Engineer: A tryptophan, flanked by histidines and hydrophobic side chains, stands out on the beta sheet of our target, S-adenosylmethionine decarboxylase proenzyme from Thermodesulfobacteriota.

The target sequence is: MNQTTGKHCILELFECPSELLDDEQFICRAINSAAEASGSTLLTLSSHKFSPQGVTALGLLAESHISIHTWPETGYAAVDAFTCGTHCDPVAACRLLTGLLEAKRQARTVLQRGRGVPLPVANMASNSSCEDTCIPMRPPAAYG

The starting design, a 64-residue minibinder, is: SEEERRERTRRRIDEIERAFLRILRKGIAEMAKKGSRLGDPESAQENIDAFKLNFAVLRAELLQ

Structure prediction before any mutation:
């Protein structure tokens, strides 16, 4: 049985309403909905609200995890959905979150994880679903 | 300046990573109390390593 095989979906969301991104309770509800969409059971949900703004939240699932980190000041959210096994769909979770957070643009990268930990998306651009238009912590007005 | 923006971003990612790893360890401990496999030491370490990798990706993407 291969315990480390899984699919890693890294999702960047742009132009999300800042009020949604700064709403800790809403972000937690979004994770719960995404877990259901992926076919997994949410086992624990933890979060942290930053001052003056921003949320980090983590849902641990029977099959893996979903995490969200938000930058309300730029309308940006970083989402990570990882599943072990073949019966869960992290892409479905990512698609639902794009809608719930009302992102106007997204970049999604899917990594296959084997026995070891795969390298970050920046070196794996060949996965072709990534949009590297992020200008860190800037308003999204200048992106394509 | 762009260097000041990059420094603010770096500090924010560092802060996020610290807070996130704290809540991750709390979640793992809660799962262990509930008898979940996600609380097992091997699963816990695998998740911690995966998230550290994600923060390396975020730094690579946002600190260009």
């Amino acid at each position: 049985m291969n315990q480390t095989t899984g699919k890693h979906c890294i999702l960047e969301l742009f132009e999300c309403p800042s009020e949604l991104l700064d709403d800790e309770q809403f972000i937690c509800r979004a994770i719960n909905s995404a877990a259901e969409a992926s076919g997994s059971t949410l086992l624990t949900l933890s979060s942290h609200k930053f001052s003056p703004q921003g949320v980090t939240a983590l849902g641990l699932l029977a099959e893996s995890h979903i995490s969200i980190h938000t930058w309300p000041e730029t309308g940006y959210a970083a989402v990570d959905a990882f599943t072990c096994g073949t019966h869960c769909d992290p892409v479905a979770a990512c698609r639902l979150l794009t809608g719930l957070l009302e992102a106007k643009r997204q970049a999604r990268t899917v990594l296959q994880r084997g026995r070891g930990v795969p390298l970050p998306v920046a070196n794996m651009a060949s996965n072709s679903s990534c949009e590297d238009t992020c200008i860190p912590m800037r308003p999204p007005a200048a992106y394509g | 300046s762009e260097e000041e923006r990059r420094e603010r971003t770096r500090r924010r990612i560092d802060e996020i990573e610290r807070a996130f790893l704290r809540i991750l360890r709390k979640g793992i401990a809660e799962m262990a109390k509930k008898g979940s496999r996600l609380g097992d030491p091997e699963s816990a370490q695998e998740n911690i390593d995966a998230f550290k990798l994600n923060f390396a990706v975020l730094r690579a993407e946002l600190l260009q």

Analyst: That tryptophan is target W71. All structures and outcomes here are computational predictions, and none has been measured. The binder has two helices joined by a loop and starts without a reliable placement on the target. Each trial is compared with the parent sequence, meaning the best design up to that point.

Engineer: What happens with the binder substitutions F20H and E46N?

Analyst: The pair scores below the parent sequence. It makes a ring in helix 1 more polar and removes a negative charge from helix 2. Neither design docks convincingly, so contacts cannot explain the drop.

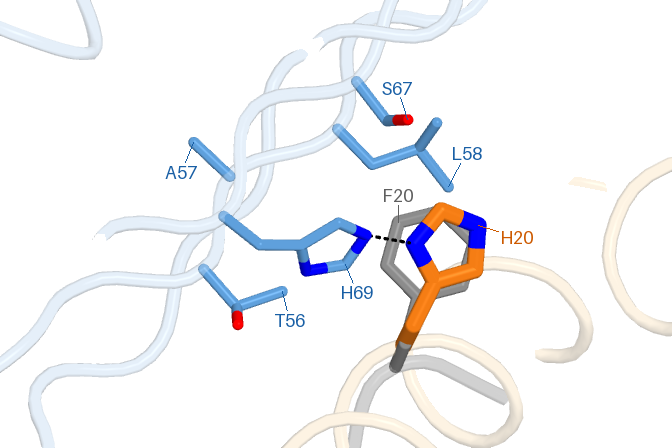
Binder F20H, with the old side chain gray, the new one orange, and target residues including L58, S67 and H69 blue. Here and below, any dashes link polar atoms that lie close in one sampled model; the discussion ignores those that don't recur across predictions.

Engineer: And A19L with L53K?

Analyst: This also scores below the parent sequence. Helix 1 gains hydrophobic bulk and helix 2 trades a leucine for a positive charge, but the placement remains uncertain.

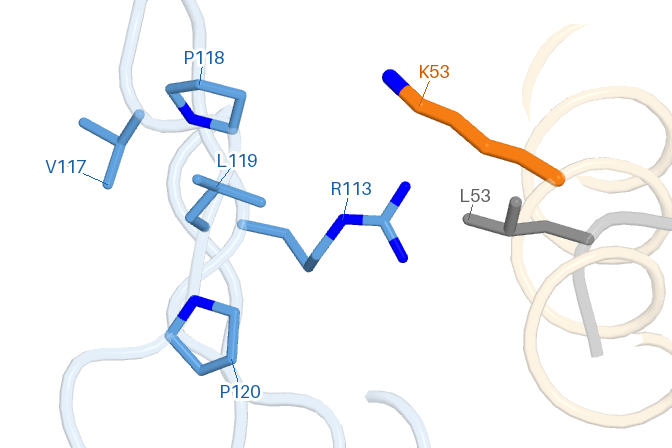
Binder L53K with target R113, P118 and L119.

Engineer: How about I28S and E61D?

Analyst: They come in below the parent sequence. Serine and aspartate generally favor helices less than the residues they replace, which may matter, though there is no dependable interface to inspect.

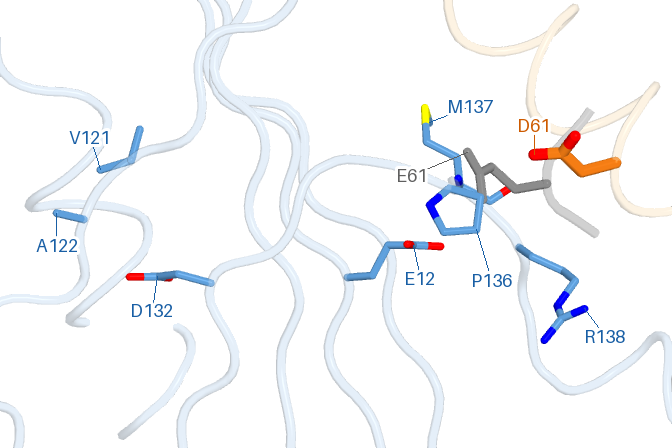
Binder E61D with target E12, M137 and R138.

Engineer: What do R12Y and G27I do?

Analyst: The variant scores below the parent sequence. In helix 1, a charge gives way to an aromatic ring and a glycine to a branched side chain, without settling where the binder sits.

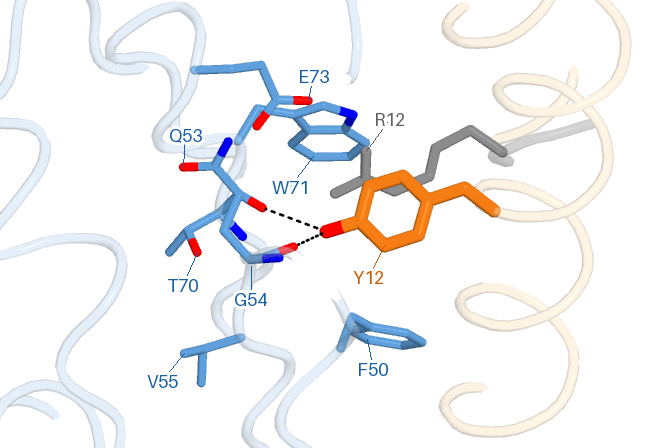
Binder R12Y with target F50, W71 and E73.

Engineer: Suppose R12I is paired with T9F.

Analyst: That scores below the parent sequence too. Helix 1 becomes more hydrophobic, and the docking stays unresolved. Both trials that remove binder R12 carry a second substitution, so neither isolates the arginine's role.

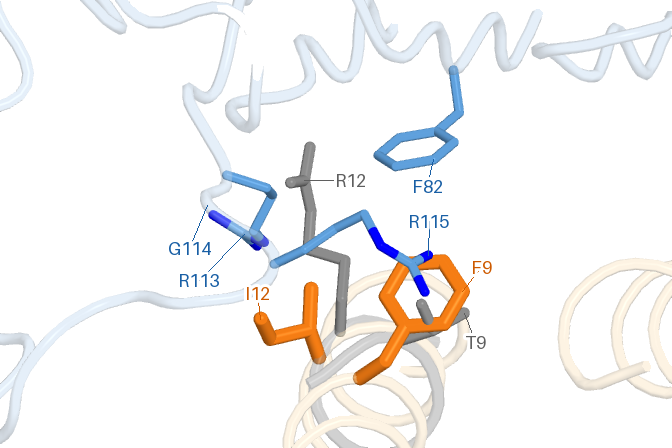
Binder R12I and T9F, with the old binder laid onto the new pose, alongside target F82, R113 and R115.

Engineer: What about L63F alone?

Analyst: It falls below the parent sequence. An aromatic ring replaces leucine in the binder's tail, but without a trustworthy pose the cause is unclear.

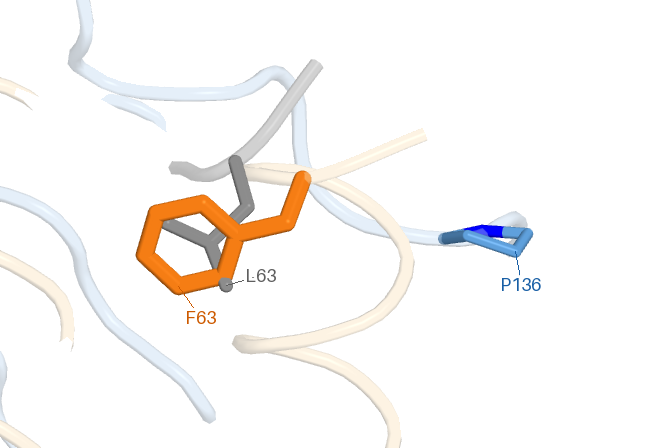
Binder L63F with target P136.

Engineer: How do F20V and L58N fare?

Analyst: They score about level with the parent sequence, so the starting design stays. Helix 1 loses a ring and helix 2 gains a polar amide. With both designs poorly placed, the tie says little about what these positions need.

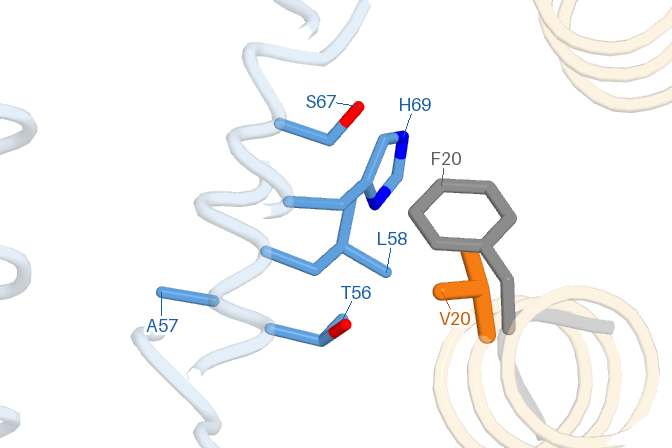
Binder F20V with target T56, L58 and H69.

Engineer: And A50G together with F51L?

Analyst: The result is below the parent sequence. Both helix 2 side chains shrink, and glycine may loosen the helix. There are still no reliable contacts to interpret.

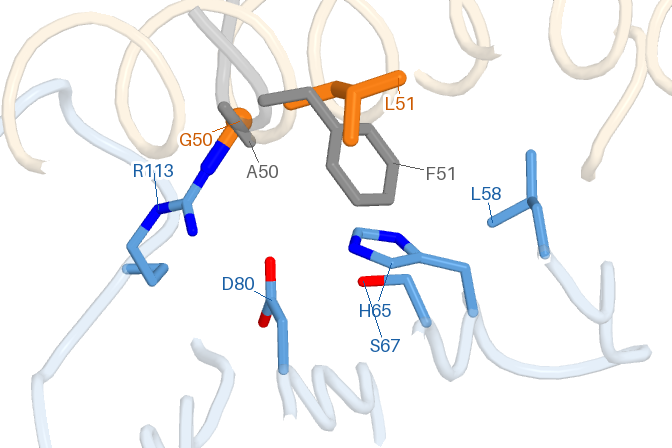
Binder F51L and A50G with target H65, D80 and R113.

Engineer: What comes of I16H and F51H?

Analyst: They score far above the parent sequence, and both are carried forward. The binder now has a well-defined pose. Its H16, in helix 1, rests against target F50, H69, T70 and W71 and hydrogen bonds to the T70 backbone. Its H51, in helix 2, lies against target H65.

Histidine offers a flat ring along with hydrogen-bonding nitrogens, which plausibly suits this partly aromatic, partly polar surface. H16 has the richer contacts, but the gain belongs to the pair.

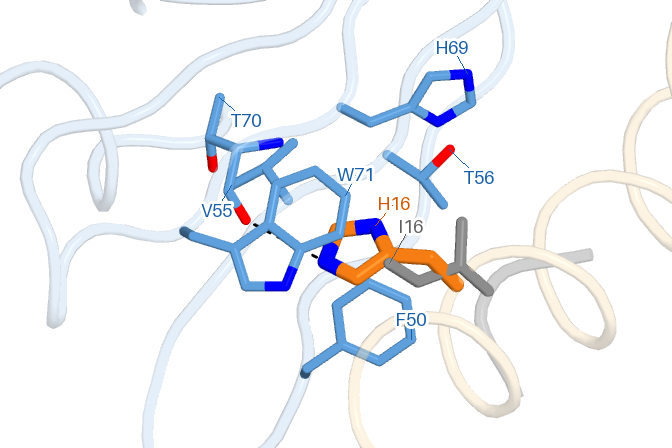
Binder I16H with target F50, H69, T70 and W71.

Engineer: On that new parent sequence, what does L53R do?

Analyst: It scores far below. Neither leucine nor arginine holds a consistent target contact from this helix 2 position, but binder L58 loses its packing against target W71. The long, charged side chain may disturb how the helix sits, although its own contacts do not explain so large a drop.

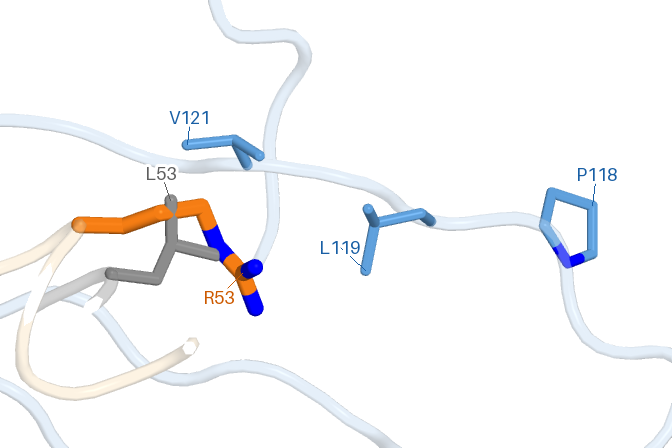
Binder L53R with target P118, L119 and V121.

Engineer: What about F20A with S43V?

Analyst: This pair lands far above the parent sequence, and both substitutions are kept. In helix 1, binder F20 lies against target L58, S67 and H69, whereas alanine only grazes target T56, L58 and H69. In helix 2, binder S43 has no lasting contact, while valine meets target E63.

The pose shifts as well. Binder H16 gains a hydrogen bond to target T56, and binder loop residues R37 and L38 settle against target E63 and L60, respectively. In exchange, binder I23 leaves target A57, binder H51 leaves target H65, and binder N54 loses its hydrogen bond to target D80. Removing the ring may let the binder seat better while valine supports the loop end, but the effects cannot be separated.

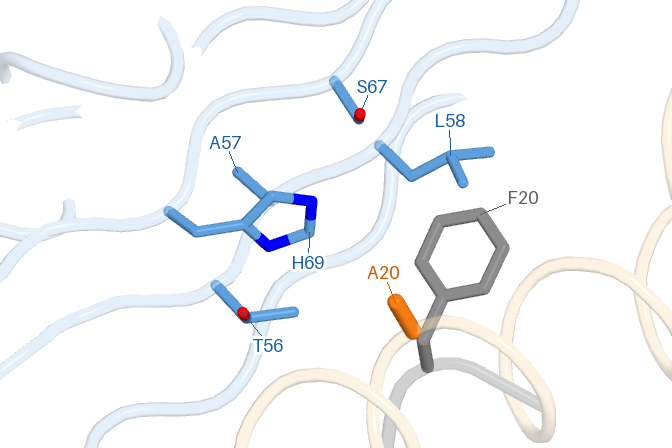
Binder F20A with target T56, L58, S67 and H69.

Engineer: Where do A50Y and F55N, both in helix 2, leave the design?

Analyst: Below the parent sequence. Tyrosine keeps alanine's contacts with target H8 and F82 and adds target R113 and L119, while asparagine gives up phenylalanine's packing against target H69. Binder H16, H51 and L58 make new contacts with that histidine, but others disappear, including binder R12 against target W71. The lost ring could be the cost, or the tyrosine could be too bulky.

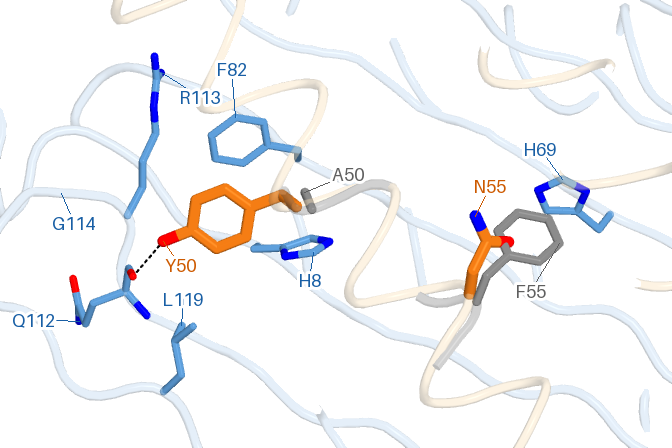
Binder A50Y and F55N with target H8, H69, F82 and R113.

Engineer: And V57D by itself?

Analyst: It scores below the parent sequence. This helix 2 valine touches target I10, whereas aspartate finds no steady partner. Binder N47 also loses its hydrogen bond to the target H65 backbone and its packing against target H65 and F82. New contacts, including a salt bridge from binder E42 to target R115, apparently do not compensate. A carboxylate is probably a poor match for the hydrophobic target I10.

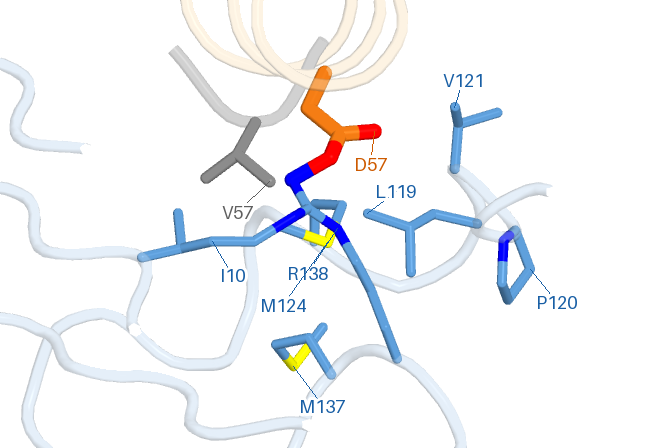
Binder V57D with target I10, L119 and V121.

Engineer: How does A20R with A50L compare?

Analyst: That combination scores below the parent sequence. Where binder A20 makes only light contact, arginine hydrogen bonds to target H65, S67 and H69 and forms a salt bridge with target D80. Leucine at binder position 50 keeps target F82 and exchanges target H8 for R113.

However, the binder moves: its R37 and V43 lose their packing against target E63, and its E46 comes off target F82. Larger side chains may win local contacts at the expense of the overall fit, and burying an arginine also means stripping away its water.

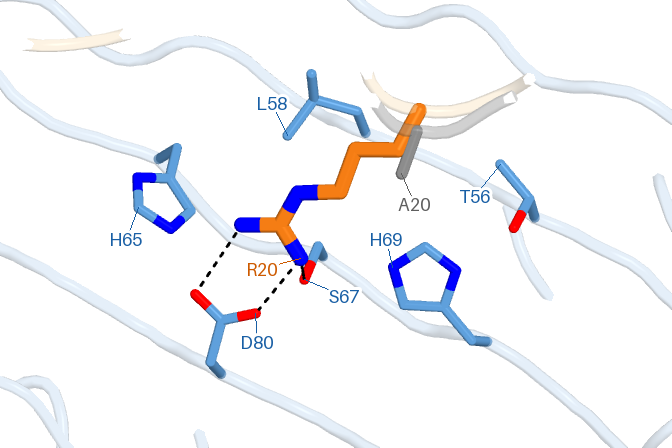
Binder A20R with target H65, S67, H69 and D80.

Engineer: What is the effect of M31S?

Analyst: It scores roughly even with the parent sequence and is not retained. The helix 1 methionine lies against target L43 and T44, and serine loses both. Other contacts rearrange: binder L24 leaves target L58, for example, while binder L38 gains a backbone hydrogen bond with target A62. The methionine's packing seems dispensable, or is offset by such changes.

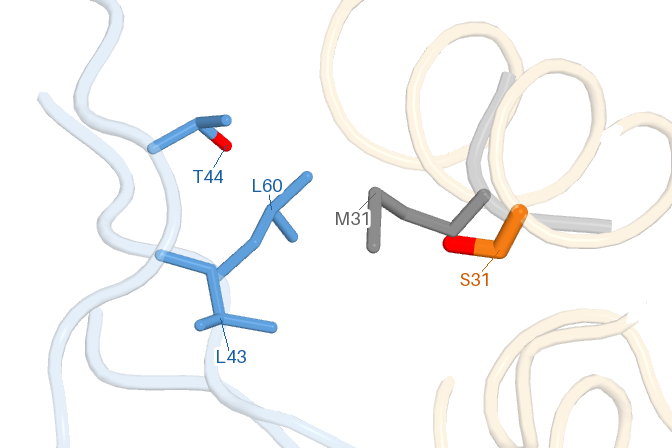
Binder M31S with target L43, T44 and L60.

Engineer: And L58I in the binder?

Analyst: It scores above the parent sequence and is carried forward. Both side chains reach from helix 2 to target W71 and A78, so the changes in partners lie elsewhere. Binder A50 gains target R113 and binder E61 gains target Y76, while binder R12, H16 and L53 lose packing against target W71, T70 and H8, respectively. Branching closer to the backbone may adjust how the helix rests while preserving the hydrophobic contact.

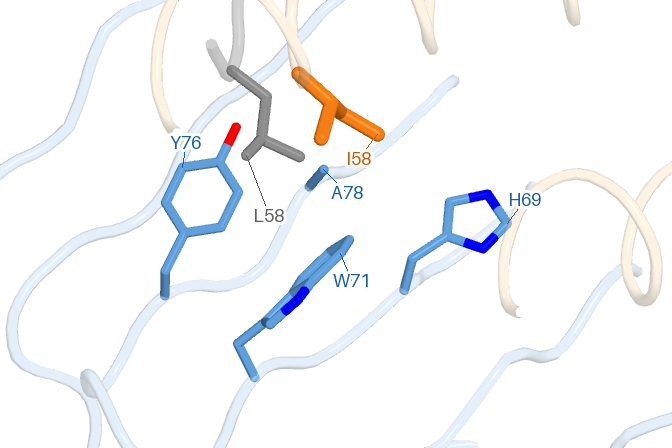
Binder L58I with target W71, Y76 and A78.

Engineer: Which design is best overall?

Analyst: The one carrying I16H, F20A, S43V, F51H and L58I. It scores far above the start and has a confidently predicted interface.

Its sequence is: SEEERRERTRRRIDEHERAALRILRKGIAEMAKKGSRLGDPEVAQENIDAHKLNFAVIRAELLQ

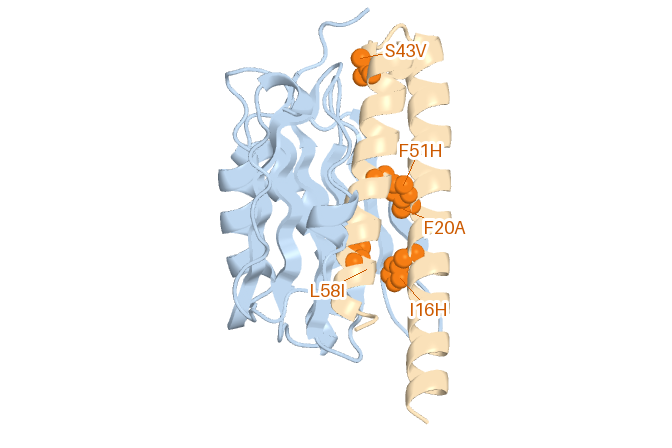
The whole final complex, with the target pale blue, the binder pale orange, and side chains that differ from the start as orange spheres.

Engineer: So what does this target want from a binder?

Analyst: The predictions favor two helices lying across the sheet, with target W71 surrounded by binder I13, H16, I58 and L62. At binder position 16, they favor a ring that can also hydrogen bond, here to target T56 and the T70 backbone. Histidine at binder position 51 accompanies that gain but has no steady contact in the final model.

Along helix 2, the favored design has branched hydrophobic residues at 53 and 57 against target I10, isoleucine at 58, and phenylalanine at 55 against target H69. Near the loop, binder V43, R37 and L38 gather around target E63. Polar contacts complete the modelled interface, though no trial isolates them: binder R12 pairs with target E73, binder E46 pairs with target R113, and binder N47 hydrogen bonds to target H65 and the E63 backbone.

The clearest things to avoid are arginine at binder position 53 and aspartate at 57. More tentatively, since the evidence comes from paired substitutions, the predictions favor alanine at binder positions 20 and 50 over bulky side chains, even when those reach more of the target.